Scientist: Our target is an intracellular sulfur oxidation protein of the DsrE/DsrF family, from Comamonas, and the chain we have may be only one domain of it.
Target sequence: MSRPDWKTLLPALSPASRIVLHAPSPQALARARGNFKNLKAANPELEVWIVVNAQAVQAVLDQPDDLGPALAQVLLCPNTLRNNGLSAPENIQVLPMGAVEAIARMQQDGWTYIRS
The binder is a 77-residue minibinder.
Starting binder: NEEEERREYLRQAKSHFRRAERLARRAGDSLPKLAVFVEKARFRVRSLREGGTVAETARAARVYASTAAFYEDELSQ
Where does it sit on the target?

Colleague: On a mixed surface. Target helices supply Phe36, Lys37, Lys40, Ala41, Ala42, Pro69, Ala72 and Gln73. Strands add Arg18, Glu47 and Trp49, and loops add Pro15, Ala16, Ser17, Pro44, Glu45 and Gly68. So there are greasy patches, exposed lysines and an acidic pair, Glu45 and Glu47. The binder covers them with its helices 2 and 3. Every structure and every verdict on binding we discuss is calculated; none rests on a laboratory measurement.

Scientist: The starting design is the first baseline. One mutation puts phenylalanine in place of Tyr71, on binder helix 3, where the tyrosine packs against the target's Pro44. How does this design bind compared with the baseline?

Colleague: It is predicted to bind more tightly, so it becomes the baseline. Phe71 still packs on Pro44, although binder Lys33 loses its packing on the target's Ala42. Probably a purely nonpolar ring suits proline better than one carrying a hydroxyl.

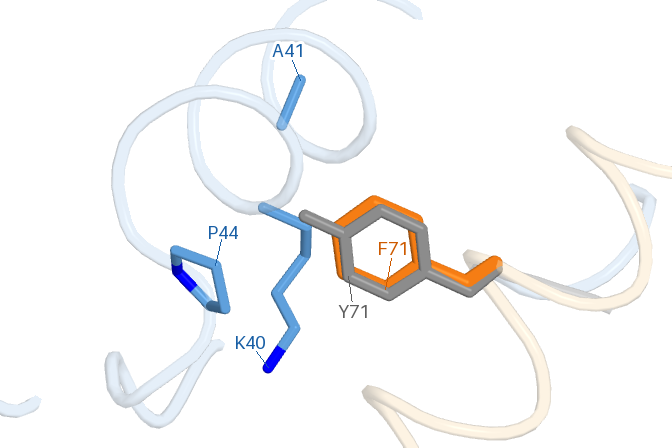
Phenylalanine (orange) in place of the binder's Tyr71 (gray), with the target's Lys40, Ala41 and Pro44 in blue. The close-ups each come from a single predicted structure, whose polar contacts are dashed; the text counts only contacts that most of the models share.

Scientist: Next is tryptophan in place of Phe37 on binder helix 2. The phenylalanine packs on the target's Pro44 and Glu45. Is this mutation likely to hurt the interaction?

Colleague: Yes, the prediction is weaker binding, and the baseline stays. Trp37 keeps Pro44 but loses Glu45, and the hydrogen bond from Lys33 moves from the backbone of the target's Ala42 to that of Ala41. The larger ring system may simply be too big here.

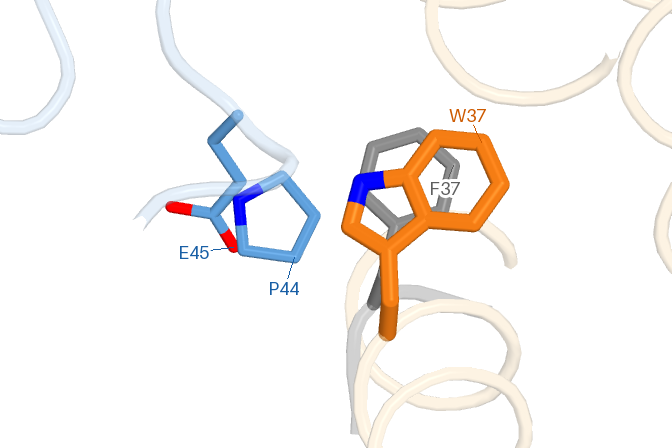
Tryptophan in place of the binder's Phe37, with the target's Pro44 and Glu45.

Scientist: Now methionine in place of Phe70, on binder helix 3. That phenylalanine lies against the target's Lys37, Lys40 and Ala41. Is predicted binding diminished in this design?

Colleague: Yes, diminished, so the baseline is unchanged. Met70 still packs on Lys40 and Ala41 but no longer on Lys37. A likely reason is the loss of the aromatic ring, which can lie well against lysine side chains.

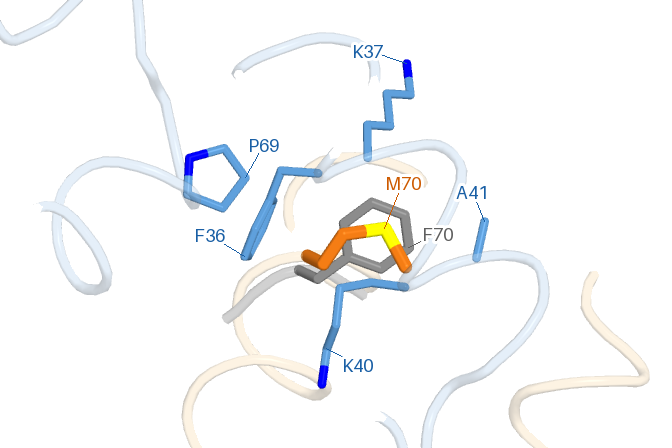
Methionine in place of the binder's Phe70, with the target's Phe36, Lys37, Lys40, Ala41 and Pro69.

Scientist: Consider leucine in place of Thr67 on binder helix 3. The threonine hydrogen-bonds to the target's Lys40 and to the backbone of Pro44, and it packs on Pro44 too. Someone in my group thinks this design binds more poorly than the baseline. Is that true?

Colleague: Your group member's view matches the prediction, and the drop is large. The baseline stays. The model can't place Leu67 with confidence, so its contacts are unknown. Leucine has no polar group in its side chain, so it cannot replace either hydrogen bond, which probably matters.

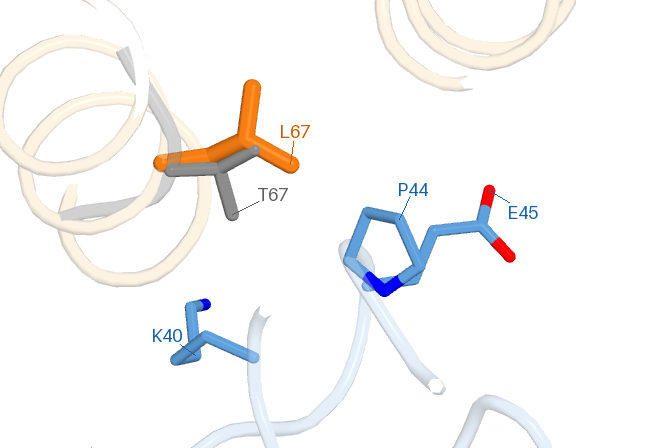
Leucine in place of the binder's Thr67, with the target's Lys40, Pro44 and Glu45.

Scientist: Back to Phe70, which packs on the target's Lys37, Lys40 and Ala41. With tryptophan in its place, would you keep the design or drop it?

Colleague: Drop it; predicted binding suffers badly. Trp70 actually touches more of the target, packing on Phe36, Lys37, Lys40 and Pro69, but it gives up Ala41. Lys33 again shifts its hydrogen bond from the backbone of Ala42 to that of Ala41. My inference is that the extra bulk disturbs the fit, so more contacts don't mean a better design.

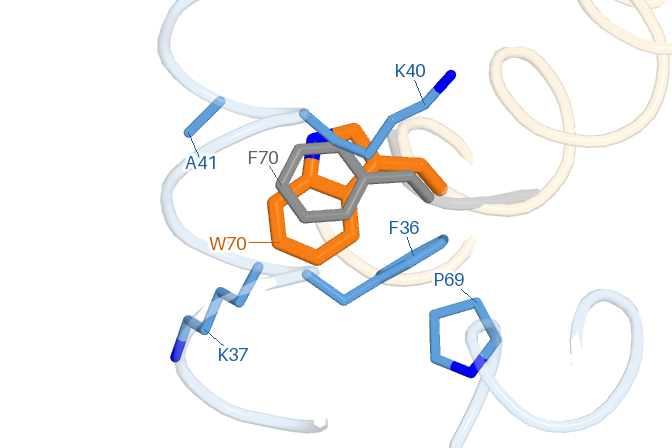
Tryptophan in place of the binder's Phe70, with the target's Phe36, Lys37, Lys40, Ala41 and Pro69.

Scientist: I'm deciding whether to order a design with two mutations on binder helix 2: tyrosine in place of Phe37, which packs on the target's Pro44 and Glu45, and alanine in place of the binder's own Lys40, which only grazes Glu45. Is it better or worse than the baseline?

Colleague: Worse, by prediction, and the baseline holds. Tyr37 keeps both contacts, while Ala40 has no lasting one. Binder Ser66 also loses its hydrogen bond to the target's Lys40. Removing a positive charge near Glu45 may contribute, but the two mutations can't be separated.

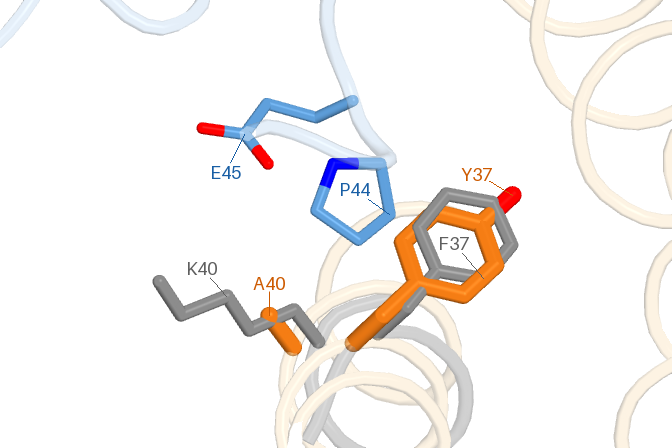
Tyrosine in place of the binder's Phe37 and alanine in place of its Lys40, with the target's Pro44 and Glu45.

Scientist: What about proline in place of Phe70, the residue against the target's Lys37, Lys40 and Ala41? How does that design bind compared with the baseline?

Colleague: Far more weakly, the model predicts, so the baseline stands. Pro70 has no reliable placement, and its contacts can't be read. Proline tends to disrupt a helix, and it also lacks the aromatic ring, so either could be to blame.

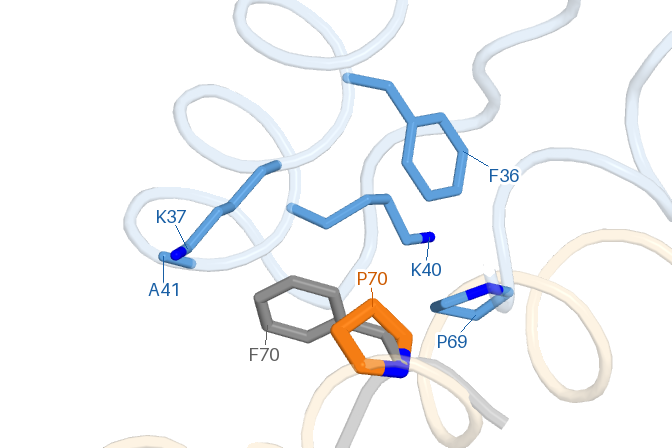
Proline in place of the binder's Phe70, laid onto the earlier design's pose, with the target's Phe36, Lys37, Lys40, Ala41 and Pro69.

Scientist: The next design pairs two mutations on binder helix 3: alanine in place of Val63, which packs on the target's Glu45 and Glu47, and aspartate in place of Glu74, which just brushes Lys37. Are they likely to hurt the interaction?

Colleague: Yes, severely, according to the prediction, and the baseline remains. Neither new residue is placed with confidence. Alanine's smaller side chain offers less surface to pack with, a plausible cause, but the pair was only tried together.

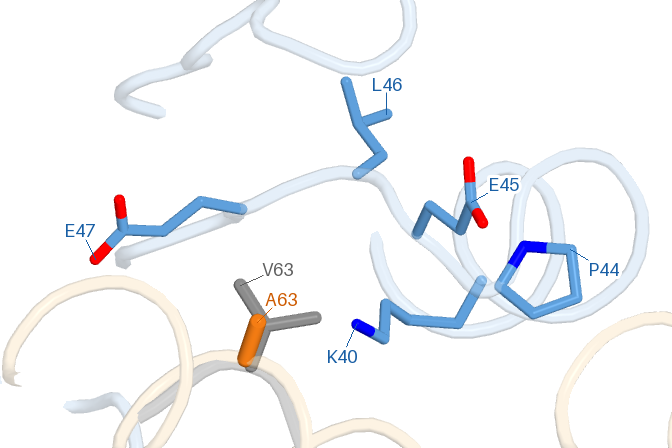
Alanine in place of the binder's Val63, laid onto the earlier design's pose, with the target's Lys40, Pro44, Glu45, Leu46 and Glu47.

Scientist: Returning to Phe37, which packs on the target's Pro44 and Glu45: is predicted binding diminished with isoleucine there?

Colleague: Yes, greatly, so the baseline doesn't move. Ile37 keeps both contacts, but its surroundings change. Thr67 loses its hydrogen bond to the target's Lys40 and its packing on Pro44, and Lys33 bonds to the backbone of Ala41 instead of Ala42. A branched, non-aromatic side chain seems a poor stand-in for the flat ring.

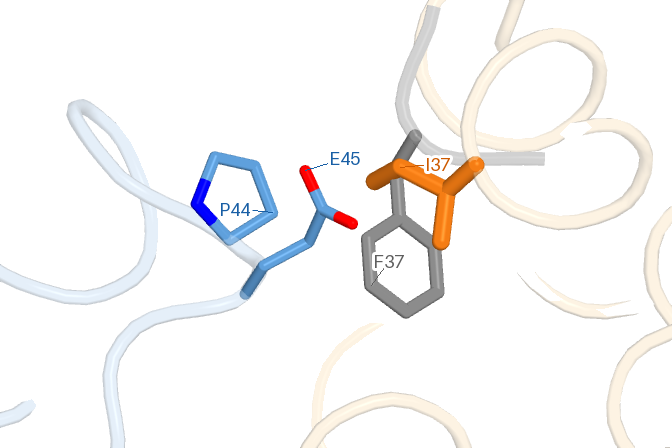
Isoleucine in place of the binder's Phe37, with the target's Pro44 and Glu45.

Scientist: And methionine in place of Phe37, with the same Pro44 and Glu45 contacts at stake? Is it true, as my group suspects, that this design binds more poorly than the baseline?

Colleague: The prediction agrees with them, and the baseline stays. Met37 still packs on Pro44 and Glu45. Lys33 gains packing on the target's Ala42 and Pro44 but loses its hydrogen bond to the backbone of Ala42. As with isoleucine, the missing ring is the likeliest explanation, though the contacts of residue 37 itself don't show it.

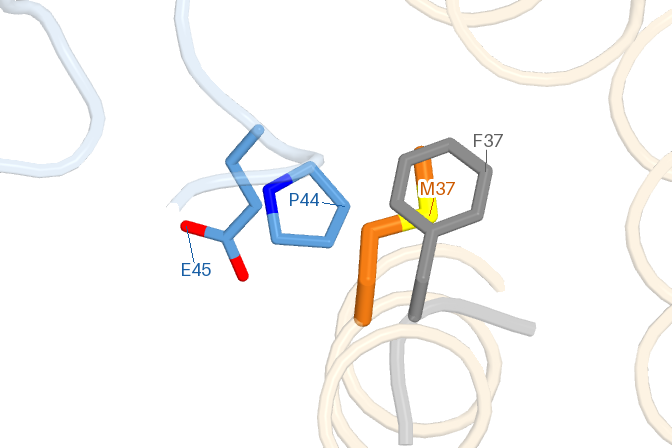
Methionine in place of the binder's Phe37, with the target's Pro44 and Glu45.

Scientist: Now two mutations on helix 3. Lysine takes the place of Arg59, which forms a salt bridge with the target's Glu47, hydrogen-bonds to the backbone of Pro15 and Ser17, and packs on Ala16 and Glu47. Leucine takes the place of Phe70, which packs on Lys37, Lys40 and Ala41. Keep it or drop it?

Colleague: Drop it; binding is predicted to suffer. Leu70 keeps all three contacts, but Lys59 makes only faint ones with Ala16 and Glu47. Lysine keeps the positive charge yet has fewer groups for hydrogen bonding than arginine, which may explain part of the loss. The leucine may contribute as well.

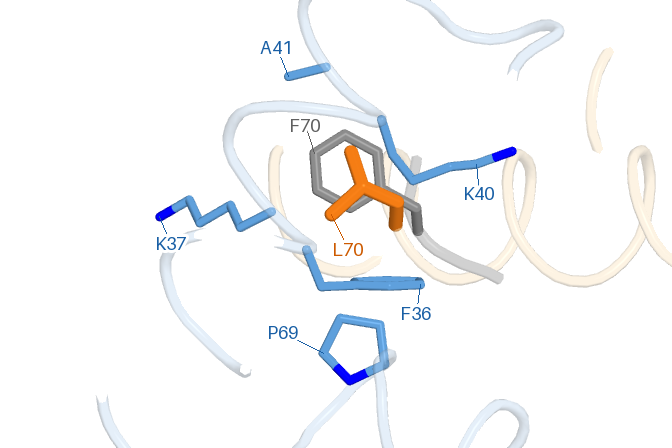
Leucine in place of the binder's Phe70, with the target's Phe36, Lys37, Lys40, Ala41 and Pro69.

Scientist: I'm weighing an order for tyrosine in place of Asp73, near the end of binder helix 3, where the aspartate packs on the target's Pro69. Is this design better or worse than the baseline?

Colleague: Better, by prediction, and it becomes the baseline. Tyr73 packs on the same Pro69. The likely gain is in the kind of contact: an aromatic ring suits proline better than a small charged group does.

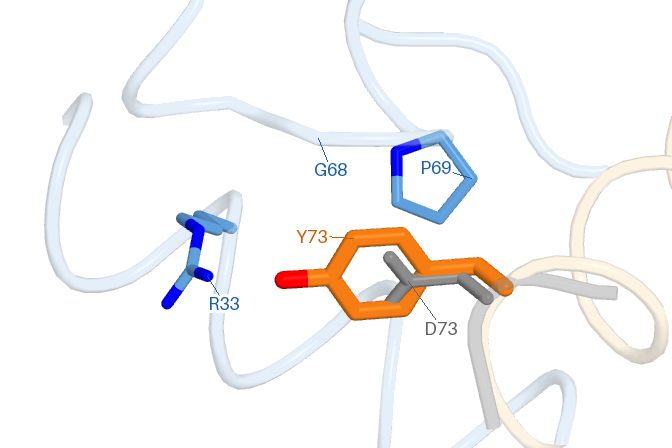
Tyrosine in place of the binder's Asp73, with the target's Arg33, Gly68 and Pro69.

Scientist: Next, tryptophan in place of Arg62, which forms a salt bridge with the target's Glu47 and packs on Trp49, together with threonine in place of Ser66, which hydrogen-bonds to Lys40 and packs on Gln73. Both are on binder helix 3. How does this design bind compared with the baseline?

Colleague: Much more weakly, the model predicts, so the baseline stays. Trp62 packs on Glu47, Trp49 and Gln73, while Thr66 hardly meets Lys40 or Gln73. Phe70 and Tyr73 pick up contacts, but Arg59 loses its hold on Ala16 and Ser17. Tryptophan can't form a salt bridge with Glu47, a probable cost, though the mutations came as a pair.

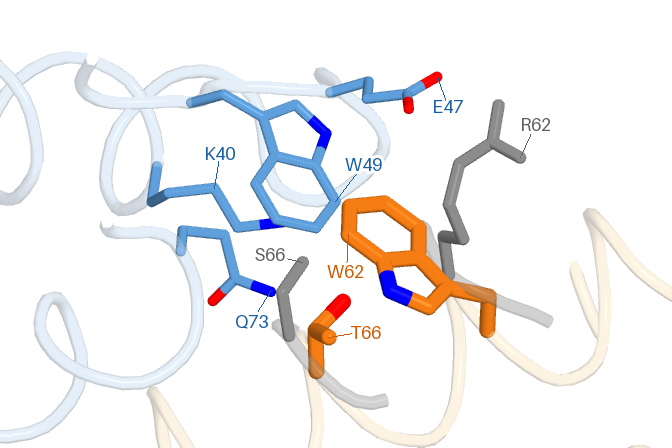
Tryptophan in place of the binder's Arg62 and threonine in place of its Ser66, with the target's Lys40, Glu47, Trp49 and Gln73.

Scientist: Take leucine in place of the binder's Lys40, on helix 2, which sits lightly beside the target's Glu45. Is that likely to hurt the interaction?

Colleague: Yes, a large loss is predicted, and the baseline is kept. Leu40 packs on Glu45 more than the lysine did. Still, it swaps a positive charge for a greasy group beside an acidic residue, which is probably the problem.

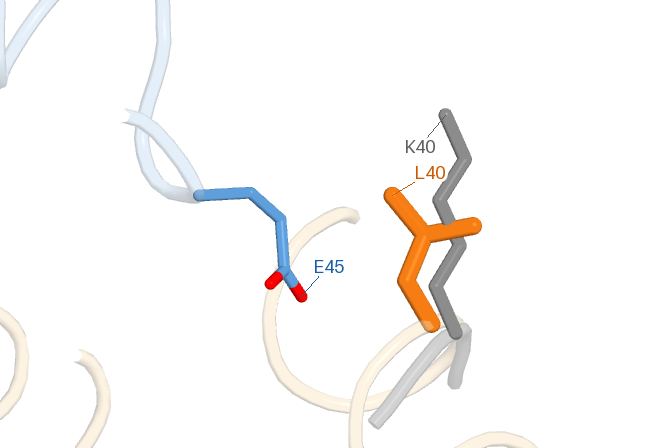
Leucine in place of the binder's Lys40, with the target's Glu45.

Scientist: Another pair: valine in place of Phe37, which packs on the target's Pro44 and Glu45, and proline in place of Thr67, which hydrogen-bonds to Lys40 and the backbone of Pro44 and packs on Pro44. Is predicted binding diminished?

Colleague: Yes, heavily, and the baseline stays. Neither new residue gets a trustworthy position. Proline can't supply the threonine's side-chain hydrogen bonds and may disturb the helix, but valine's share is unknown.

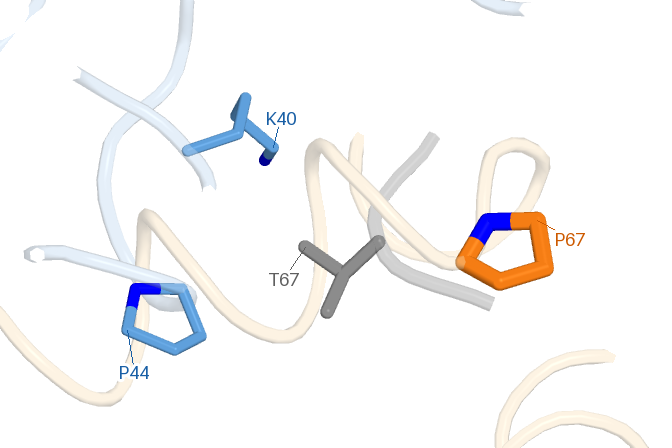
Proline in place of the binder's Thr67, laid onto the earlier design's pose, with the target's Lys40 and Pro44.

Scientist: Two more on helix 3: isoleucine in place of Ala69, which lightly meets the target's Pro69, and alanine in place of Glu72, which has no lasting contact. One of my group expects poorer binding than the baseline. Is that right?

Colleague: The prediction says otherwise: binding is stronger, and this design becomes the baseline. Ile69 now packs on Pro69, Phe70 reaches Pro69 too, and Tyr73 adds Gly68. Arg59 loses one hydrogen bond, to the backbone of Ala16. A larger nonpolar side chain against proline is a sensible reason, but the part played by Ala72 isn't isolated.

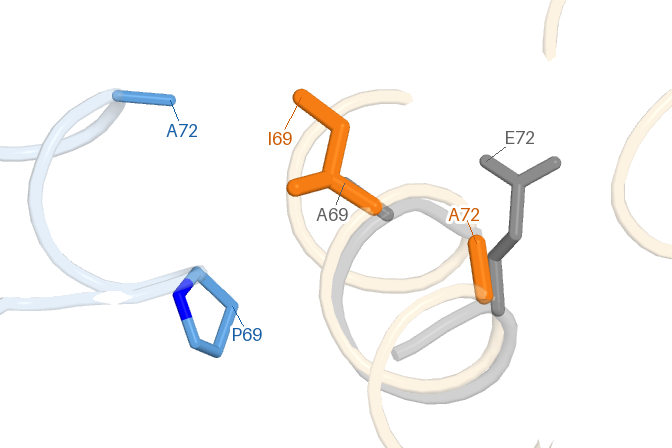
Isoleucine in place of the binder's Ala69 and alanine in place of its Glu72, with the target's Pro69 and Ala72.

Scientist: Then alanine in place of Arg46 and lysine in place of Arg49, both on binder helix 2 and neither in steady contact with the target. Would you keep this design or drop it?

Colleague: Drop it; binding is predicted to be weaker, and the baseline stays. The new residues don't touch the target either, so the contacts offer no explanation.

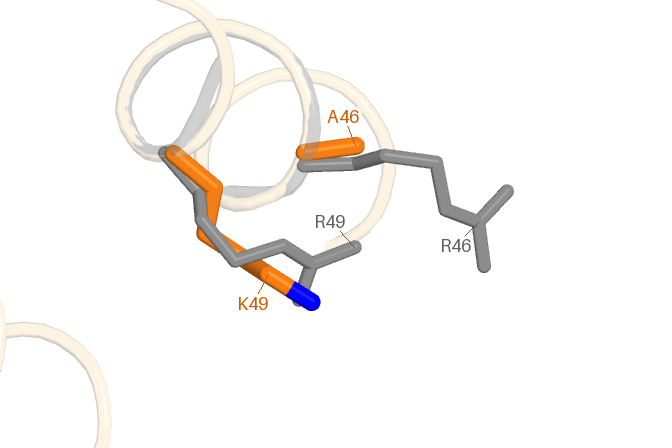
Alanine in place of the binder's Arg46 and lysine in place of its Arg49, with no target residue close enough to be drawn.

Scientist: So which design stands at the end, and how does it differ from the start?

Colleague: The one with Phe71, Tyr73, Ile69 and Ala72. It is predicted to bind far better than the starting design, and its modelled interface is confident.
Final binder: NEEEERREYLRQAKSHFRRAERLARRAGDSLPKLAVFVEKARFRVRSLREGGTVAETARAARVYASTAIFFAYELSQ

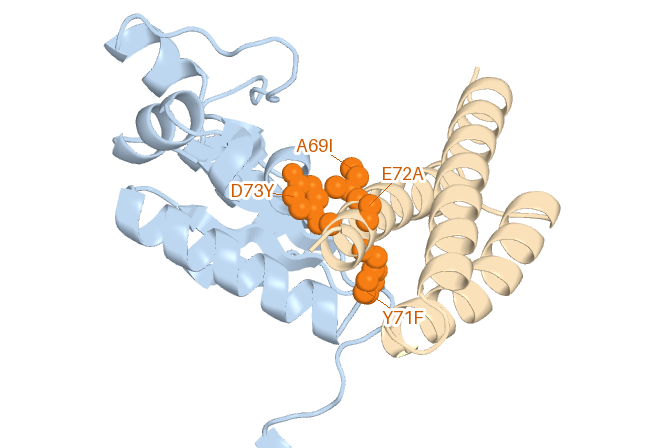
The whole final complex, target in pale blue and binder in pale orange, with the side chains that differ from the start as orange spheres.

Scientist: What does this target want from a binder?

Colleague: The predictions favor nonpolar side chains on helix 3 around the target's two prolines: Phe71 on Pro44, and Tyr73 and Ile69 on Pro69, with the caveat that Ile69 arrived alongside Ala72.

They favor phenylalanine at 37 and 70. Tryptophan, methionine and isoleucine each fall short at 37, as do tryptophan, methionine and proline at 70. Tyrosine and valine at 37, and leucine at 70, also sit in weaker designs, but with other mutations alongside.

Thr67 should stay small and polar for Lys40 and the Pro44 backbone; leucine fails there alone, and proline fails in a pair. The acidic pair appears to want positive charge: binder Lys40 near Glu45, and Arg59 and Arg62 on Glu47. Leucine for Lys40 is the only clean test of that, since the arginine changes were paired. Val63 is probably worth keeping, on similarly paired evidence.

What to avoid is extra bulk at 37 or 70, proline within helix 3, and greasy replacements for Thr67 or Lys40. Counting contacts is a poor guide, and even Arg46 and Arg49, which touch nothing, are better left alone together.